# Nanobody variants against the flagellar export chaperone FliS

The target is the flagellar export chaperone FliS from Pseudoalteromonas.

Target sequence: MNLRANTYQKAQKELSLSEANPHQVIQILMREFLTQVYQAKAFINRKEIEAKNNSIKKAISIIGGLKGGLNFEQGGGIADNLNNLYDYMVVRLSEANMQNSVEILDEVNELFSPIKEAWDGISEEDKKKGFVLIDKSGA

Starting nanobody, numbered sequentially along the chain: QLQLVESGGGLVQAGGSMRLSCAASGSIDGQIIGWHRQAPGKQRELVAAILDDILFYDDSVKGRFTISRDNTKNTVYLQMNSLKVEDTAVYYCARWGIFGPSGLDYWGQGTQVTVSS

Co-folded model of the target and the binder:
């Protein structure tokens, strides 16, 4: 591998699944989201602009994945509300990045935490159903 | 609506290697794409997943399997090394959702991987 390829591989994050289920993947992504926002706040305070940009970019990517996973046919109004909230958080993350605003990042954390709490509380039966159902059929 | 097609399965001896492909009909940016497998008589289980640069592996395959993507080809790969008889299964790729339908009718044909001793 050349130096640039090694640099890209170092940017990748590998996470282990202790249970082979989709619910755990989303739990880990939600934890990682909060970690990236926390790190972005620290990088703002240390004036590490490139590191801050990368953390906020990763946080936005995670929201995109969560948003892309919504099933409006099954989720109804709850999926609509989550989609709107995810869109708002992306806007606020982008604004926090432009303004170097710890306060906006705190707002995003406060908005995201209840979503994570609700996800962490999902029953065992529902955990098995949640991720394989936006599927290959297309439509 | 994103369509995903698996390929690359076949017969391989234990200790061997195989690469599976999951070709998407559109952009895979920002999409959670997962590889699942179902062995005879067992429930379907997640093997590996990818969201952009974030990679997930089941503990049983970590270190042996590598998930990757090529956004220019809209394709997700699963490189499987040091294959074991226990890896024998039909492998499926799928895009993930939070509120999915209950049925499994939407799984495609998958691609068979058979590991012989």
């Amino acid at each position: 591998m050349n130096l640039r390829a090694n640099t890209y591989q170092k940017a990748q994050k590998e996470l282990s699944l202790s249970e082979a289920n989709p619910h755990q993947v989303i739990q880990i992504l939600m934890r990682e989201f909060l970690t990236q926002v926390y790190q972005a706040k620290a990088f703002i305070n240390r004036k590490e602009i490139e590191a801050k940009n990368n953390s906020i970019k990763k946080a936005i990517s995670i929201i995109g994945g969560l948003k892309g996973g919504l099933n409006f046919e099954q989720g109804g109004g709850i999926a609509d509300n989550l989609n709107n909230l995810y869109d708002y958080m992306v806007v606020r993350l982008s604004e926090a990045n432009m303004q170097n605003s710890v306060e906006i990042l705190d707002e995003v954390n406060e908005l995201f935490s209840p979503i994570k709490e609700a996800w962490d509380g999902i029953s065992e039966e529902d955990k098995k159903k949640g991720f394989v159902l936006i599927d290959k059929s297309g439509a | 609506q994103l369509q995903l097609v698996e390929s690359g399965g076949g017969l391989v001896q234990a200790g061997g290697s195989m690469r599976l492909s999951c070709a998407a009909s559109g952009s895979i940016d920002g999409q959670i794409i997962g590889w699942h497998r179902q062995a005879p008589g067992k429930q379907r289980e997640l093997v590996a997943a990818i969201l952009d640069d974030i990679l997930f592996y089941d503990d049983s395959v970590k270190g042996r399997f590598t998930i990757s993507r090529d956004n220019t080809k809209n394709t997700v790969y699963l490189q499987m090394n040091s294959l074991k008889v226990e890896d024998t299964a039909v492998y499926y790729c799928a895009r993930w959702g939070i509120f999915g339908p209950s049925g499994l009718d939407y799984w495609g044909q998958g691609t068979q991987v058979t590991v012989s001793s």

All structures and changes in binding described here are computed rather than measured.

## Round 1: Asp53Asn

When Asp53Asn is applied, predicted binding should stay about the same. Either residue at this CDR2 position lies against target Gln12 and makes a main-chain hydrogen bond with target Lys13. That bond needs no particular side chain, which may be why the charge is dispensable here. The starting design remains the reference.

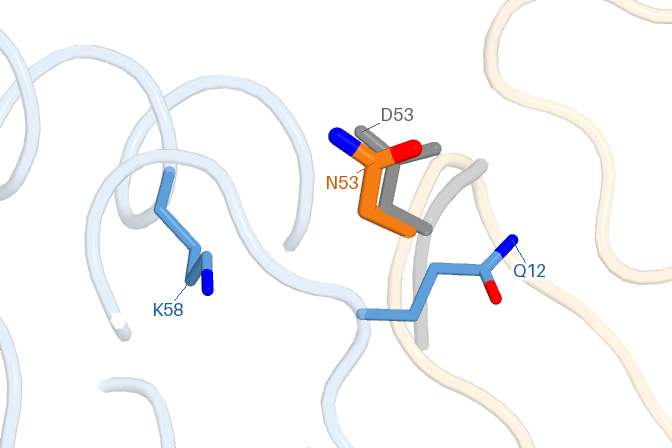
Asp53Asn beside target Gln12 and Lys58, with the old side chain in gray, the new one in orange and target residues in blue. Here and below, any dashes link polar atoms that lie close in one sampled model; some don't hold up in repeat predictions, and the text doesn't count them.

## Round 2: Leu51Ile + Ala94Glu

Leu51Ile + Ala94Glu makes the nanobody a worse binder in the prediction. In the reference, Leu51 of CDR2 rests on target Leu29 and Gly65, while Ala94 of CDR3 has no consistent target contact. The variant cannot be placed reliably, so its contacts are unknown. Either the altered branching or the new charge could be responsible, and neither mutation is kept.

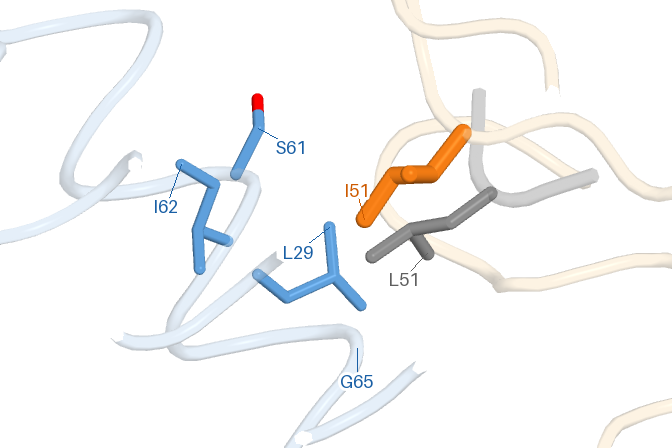
Leu51Ile with target Leu29, Ser61, Ile62 and Gly65.

## Round 3: Asp52Tyr

Asp52Tyr seems to diminish predicted affinity. Asp52 in CDR2 hydrogen-bonds to Ser61 on a target helix, and the tyrosine variant gives no trustworthy complex to compare. A bulky ring is plausibly a poor substitute for a short polar group at this distance from the helix. Asp52 stays.

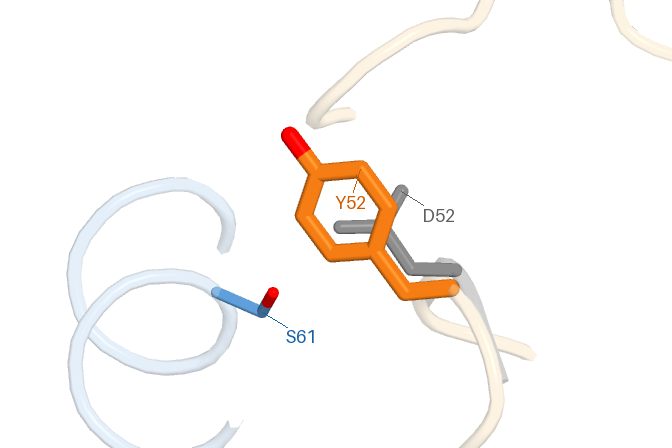
Asp52Tyr next to target Ser61.

## Round 4: Leu55Lys

As far as modelled binding goes, Leu55Lys is detrimental. Leu55 in CDR2 pairs its backbone with Lys13 and Leu15 of a target strand and leans on target Glu14. One might expect lysine to profit from that glutamate, but the variant's placement is uncertain, and the contacts do not explain the loss. The reference is unchanged.

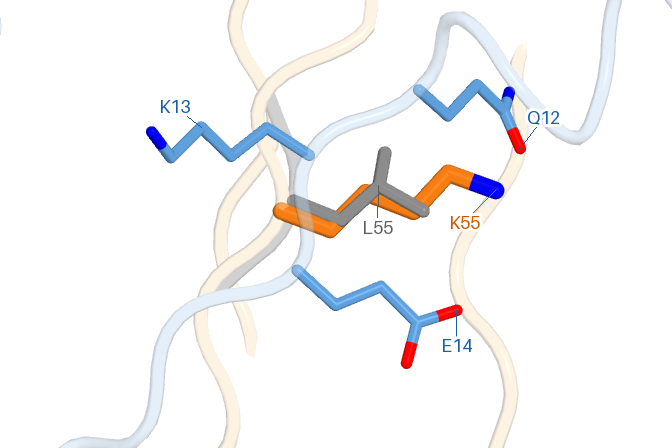
Leu55Lys, with the variant superposed on the earlier pose, near target Gln12, Lys13 and Glu14.

## Round 5: Gly100Ser

With Gly100Ser in place, binding is expected to strengthen. Gly100 in CDR3 only grazes target Asn71, Gln74 and Gly130, and serine merely brushes target Trp119. Elsewhere, binder Trp96 gains target Ile26, while binder Leu46 and Ile98 lose target Asn21 and Leu66, respectively. With so little direct contact, serine may act by restricting the loop's conformation. This variant becomes the reference.

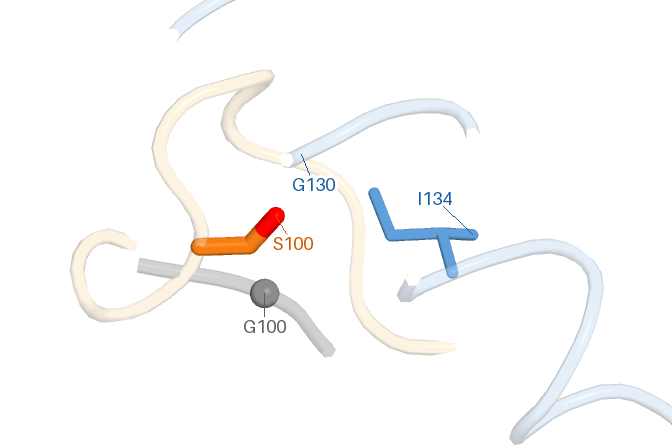
Gly100Ser, with the old binder superposed on the new pose, near target Gly130 and Ile134.

## Round 6: Phe56Tyr

Phe56Tyr is predicted to make the nanobody bind far worse. Phe56 in CDR2 sits among target Leu15, Leu17, Val25, Ile28 and Leu29, a hydrophobic pocket between strand and helix. The variant has no dependable binding geometry, but a likely explanation is that the pocket offers the added hydroxyl neither room nor a good hydrogen-bond partner. Phe56 is retained.

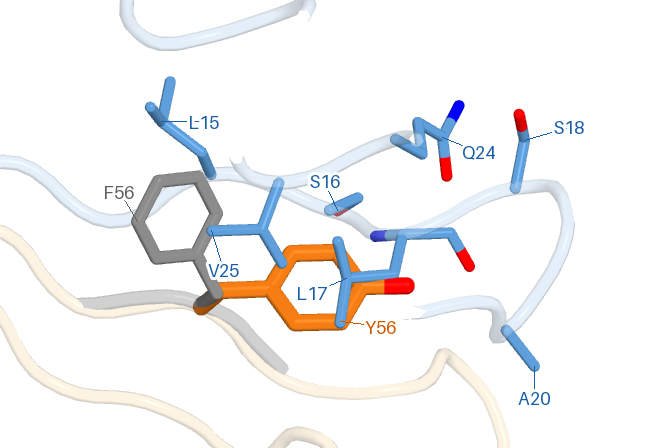
Phe56Tyr, with the variant overlaid on the earlier pose, among target residues including Leu15, Leu17, Ala20 and Val25.

## Round 7: Ile98Met

Ile98Met appears to enhance computed affinity. Ile98 in CDR3 touches target Leu70 and shares a backbone hydrogen bond with target Gly69. Methionine keeps both and also reaches target Ile26, Met30 and Leu66, although binder Leu46 loses its packing against target Ala20. The longer, unbranched chain probably threads further into the nonpolar space between the helices. Met98 is carried forward.

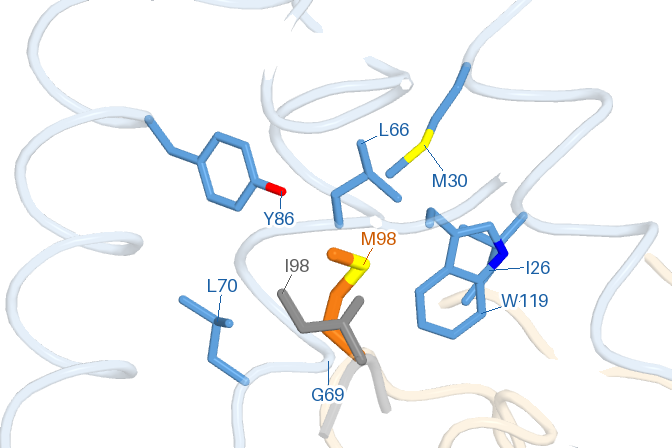
Ile98Met amid target Ile26, Met30, Leu66, Gly69, Leu70, Tyr86 and Trp119.

## Round 8: Ile32Thr + Ile54Met

For predicted binding, Ile32Thr + Ile54Met is strongly detrimental. Ile32 in CDR1 sits against target Leu29 and Gly65, whereas threonine hardly reaches target Val25 and Leu29. In CDR2, Met54 retains isoleucine's contacts with target Leu29, Lys58 and Ile62 but loses Leu15. Binder Leu46 regains target Ala20.

Poorer hydrophobic cover around target Leu29 is a reasonable reading, though the two mutations cannot be separated. Both are dropped.

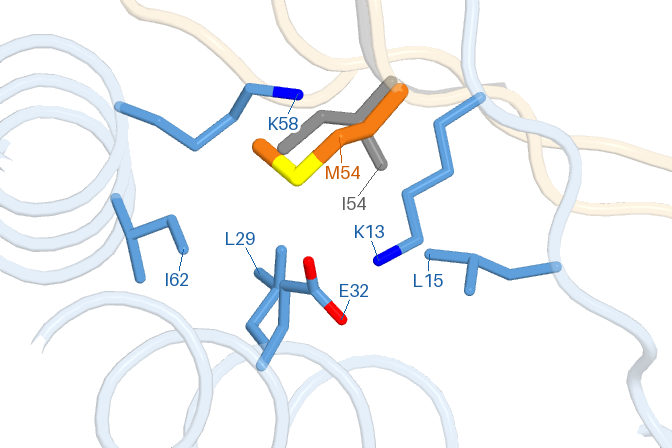
Ile54Met with target Lys13, Leu15, Leu29, Glu32, Lys58 and Ile62.

## Round 9: Trp96Ile + Pro101Thr

When Trp96Ile + Pro101Thr is applied to CDR3, modelled binding should strengthen. Ile96 covers the same target residues as tryptophan, Pro22, Val25 and Ile26, without the hydrogen bond to the Pro22 backbone. Pro101 lies against target Ile122, Asp126 and Gly130, while threonine only skims target Gln74.

Framework Leu46 picks up target Ala20 and Asn21, but binder Ile54, Met98 and Phe99 lose target Leu15, Leu66 and Asn71, respectively. An aliphatic residue seems sufficient at position 96, yet these contacts do not clearly explain the gain. Both mutations enter the reference.

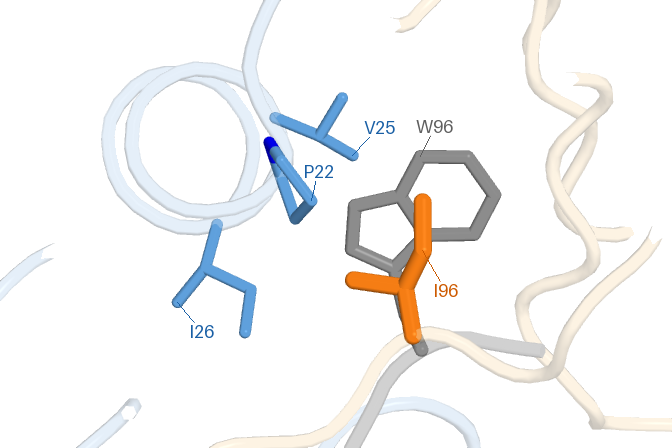
Trp96Ile against target Pro22, Val25 and Ile26.

## Round 10: Leu51Val + Tyr57Ala

Leu51Val + Tyr57Ala makes for a weaker predicted binder. Both shorten CDR2 side chains. Val51 still meets target Leu29 but no longer Gly65, and Ala57 keeps the main-chain bonds to target Leu15 and Leu17 while giving up the ring's contact with target Glu14.

Binder Ile54 also loses target Ile62, though binder Asp58 gains packing and a hydrogen bond at target Ala20. The lost side-chain surface, at either position or both, probably outweighs that gain. The reference stands.

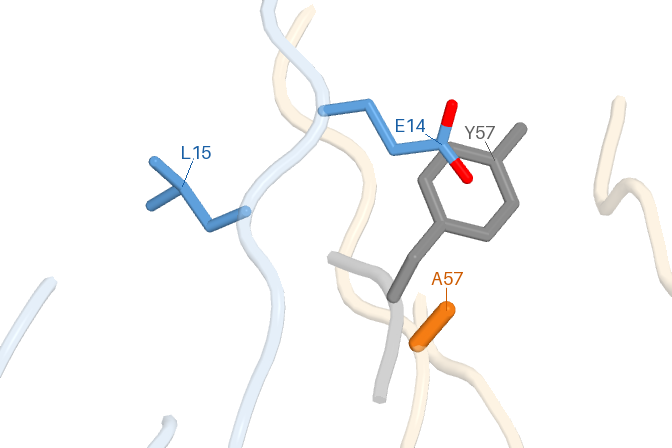
Tyr57Ala beside target Glu14 and Leu15.

## Round 11: Phe56Ala + Met98Leu

Phe56Ala + Met98Leu seems to lower computed affinity. Ala56 still touches target Leu15 and Leu17 but falls short of Val25, Ile28 and Leu29 on the helix. Met98 in the current reference contacts target Ile26, Met30, Tyr86 and Trp119. Leucine keeps only Trp119 of these and makes a backbone bond to target Gly69.

Binder Phe99 loses target Leu70, Gly75 and Ala79, while binder Ala49 and Ile54 gain target Val25 and Leu15, respectively. Both mutated sites look underfilled, so neither alone can take the blame. The pair is discarded.

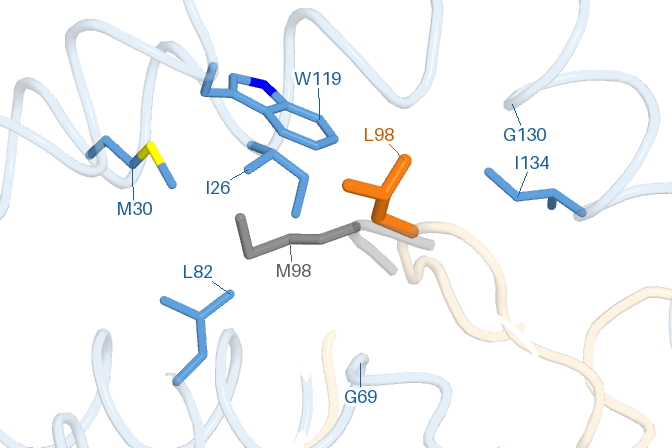
Met98Leu among target residues including Ile26, Met30, Gly69 and Trp119.

## Round 12: Phe56Trp

As far as predicted binding goes, Phe56Trp is severely detrimental. Tryptophan contacts target Ala20 and Ile28, abandoning phenylalanine's partners Leu15, Leu17, Val25 and Leu29. Binder Leu46 loses target Leu17 and its backbone bond to target Ala20, and binder Leu55 loses target Glu14. The indole is probably too large for the pocket and disturbs its neighbours. Taken with the tyrosine and alanine variants, this suggests a close fit to Phe56, which stays.

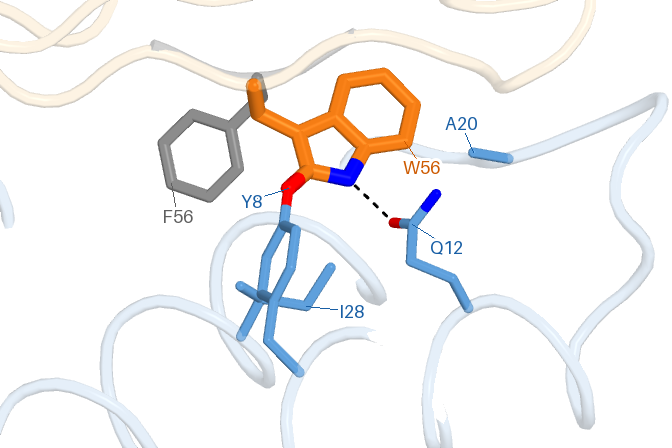
Phe56Trp, with the old binder overlaid on the new pose, near target Tyr8, Gln12, Ala20 and Ile28.

## Round 13: Leu55Val

With Leu55Val, binding is expected to persist essentially unchanged. Like leucine, valine lies against target Gln12 and Glu14 and pairs with the backbone of target Lys13 and Leu15. Valine suits strands well, so it plausibly preserves that pairing, although the lysine result warns that not every side chain will do. The reference keeps Leu55.

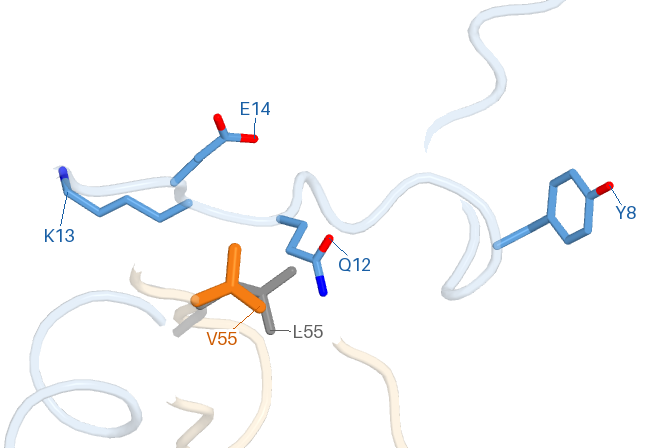
Leu55Val alongside target Tyr8, Gln12, Lys13 and Glu14.

## Round 14: Gly30Asn + Thr101Pro

Gly30Asn + Thr101Pro makes the nanobody bind better in the model. Gly30 in CDR1 has only glancing contact with target Gly64 and Gly65, whereas asparagine settles onto Gly64. The restored Pro101 rests on target Gln74, which threonine scarcely reaches. In CDR3, Arg95 also gains target Gly69, and Leu104 gains target Pro22.

Asparagine may cover helix surface left exposed by the target's glycine, and proline may stiffen CDR3, but neither is tested alone. Both are carried forward.

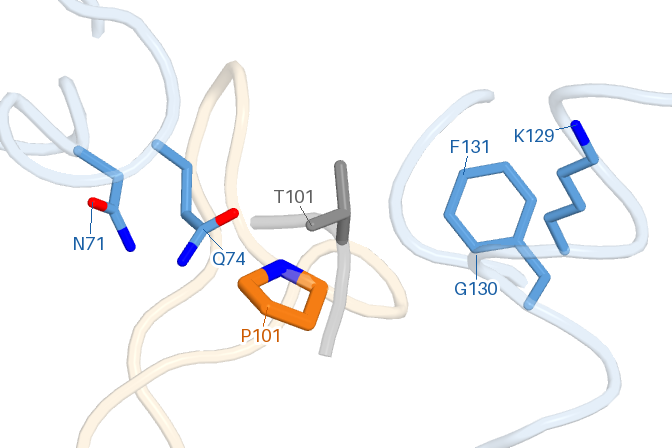
Thr101Pro with target Asn71, Gln74, Lys129, Gly130 and Phe131.

## Round 15: Ile96Lys

Ile96Lys appears to diminish predicted affinity sharply. Where isoleucine covers target Pro22, Val25 and Ile26, lysine touches only Pro22. Binder Leu46 loses its packing with target Ala20 and Asn21, and binder Arg95 its packing with target Gly69. Since this patch accepts both tryptophan and isoleucine, the likely problem is a charge against nonpolar surface. Ile96 is kept.

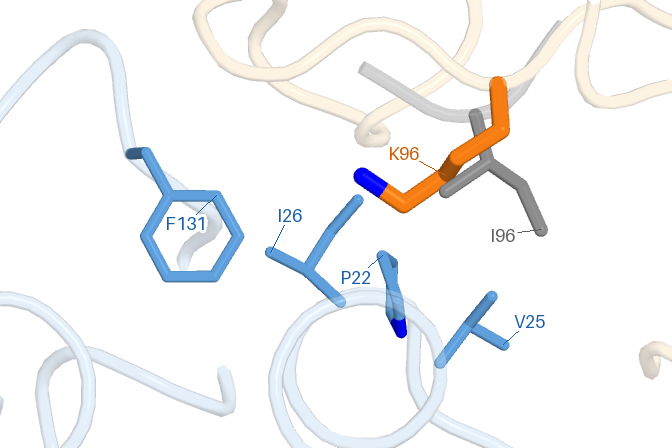
Ile96Lys near target Pro22, Val25, Ile26 and Phe131.

## The best design

The best variant overall is the reference from round 14: QLQLVESGGGLVQAGGSMRLSCAASGSIDNQIIGWHRQAPGKQRELVAAILDDILFYDDSVKGRFTISRDNTKNTVYLQMNSLKVEDTAVYYCARIGMFSPSGLDYWGQGTQVTVSS

It carries Gly30Asn + Trp96Ile + Ile98Met + Gly100Ser, with position 101 back at proline. It is predicted to bind far better than the starting design, and its interface is modelled with confidence.

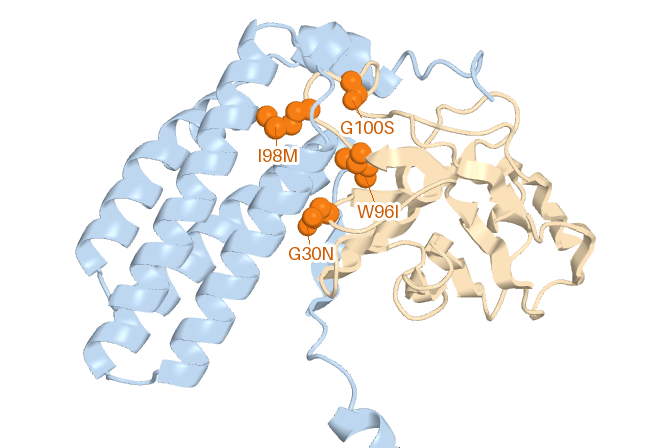
The final complex, with the target in pale blue, the binder in pale orange and the side chains that differ from the start as orange spheres.

## What FliS wants from a binder

The predictions favor a CDR2 whose backbone at positions 53, 55 and 57 pairs with the target strand from Lys13 to Leu17. Aspartate or asparagine serves at 53, and leucine or valine at 55. Phenylalanine is preferred at 56, bridging strand and helix. Binder Ile32, Leu51 and Ile54 supply aliphatic cover for target Leu29, Asp52 offers a short polar partner to target Ser61, and framework Leu46 rests on target Leu17, Ala20 and Asn21.

In CDR3, the predictions favor a hydrophobic residue at 96 against target Pro22, Val25 and Ile26, a flexible methionine at 98 reaching target Met30 and Trp119, and serine over glycine at 100. Binder Phe99 lies against target Leu70, Ile78 and Leu82, though no alternative is tested there.

They disfavor a larger or more polar ring at 56, lysine at 55 or 96, and tyrosine at 52. Trimming the side chains at 32, 51, 56 or 57 also looks unfavorable, although that evidence comes only from paired mutations.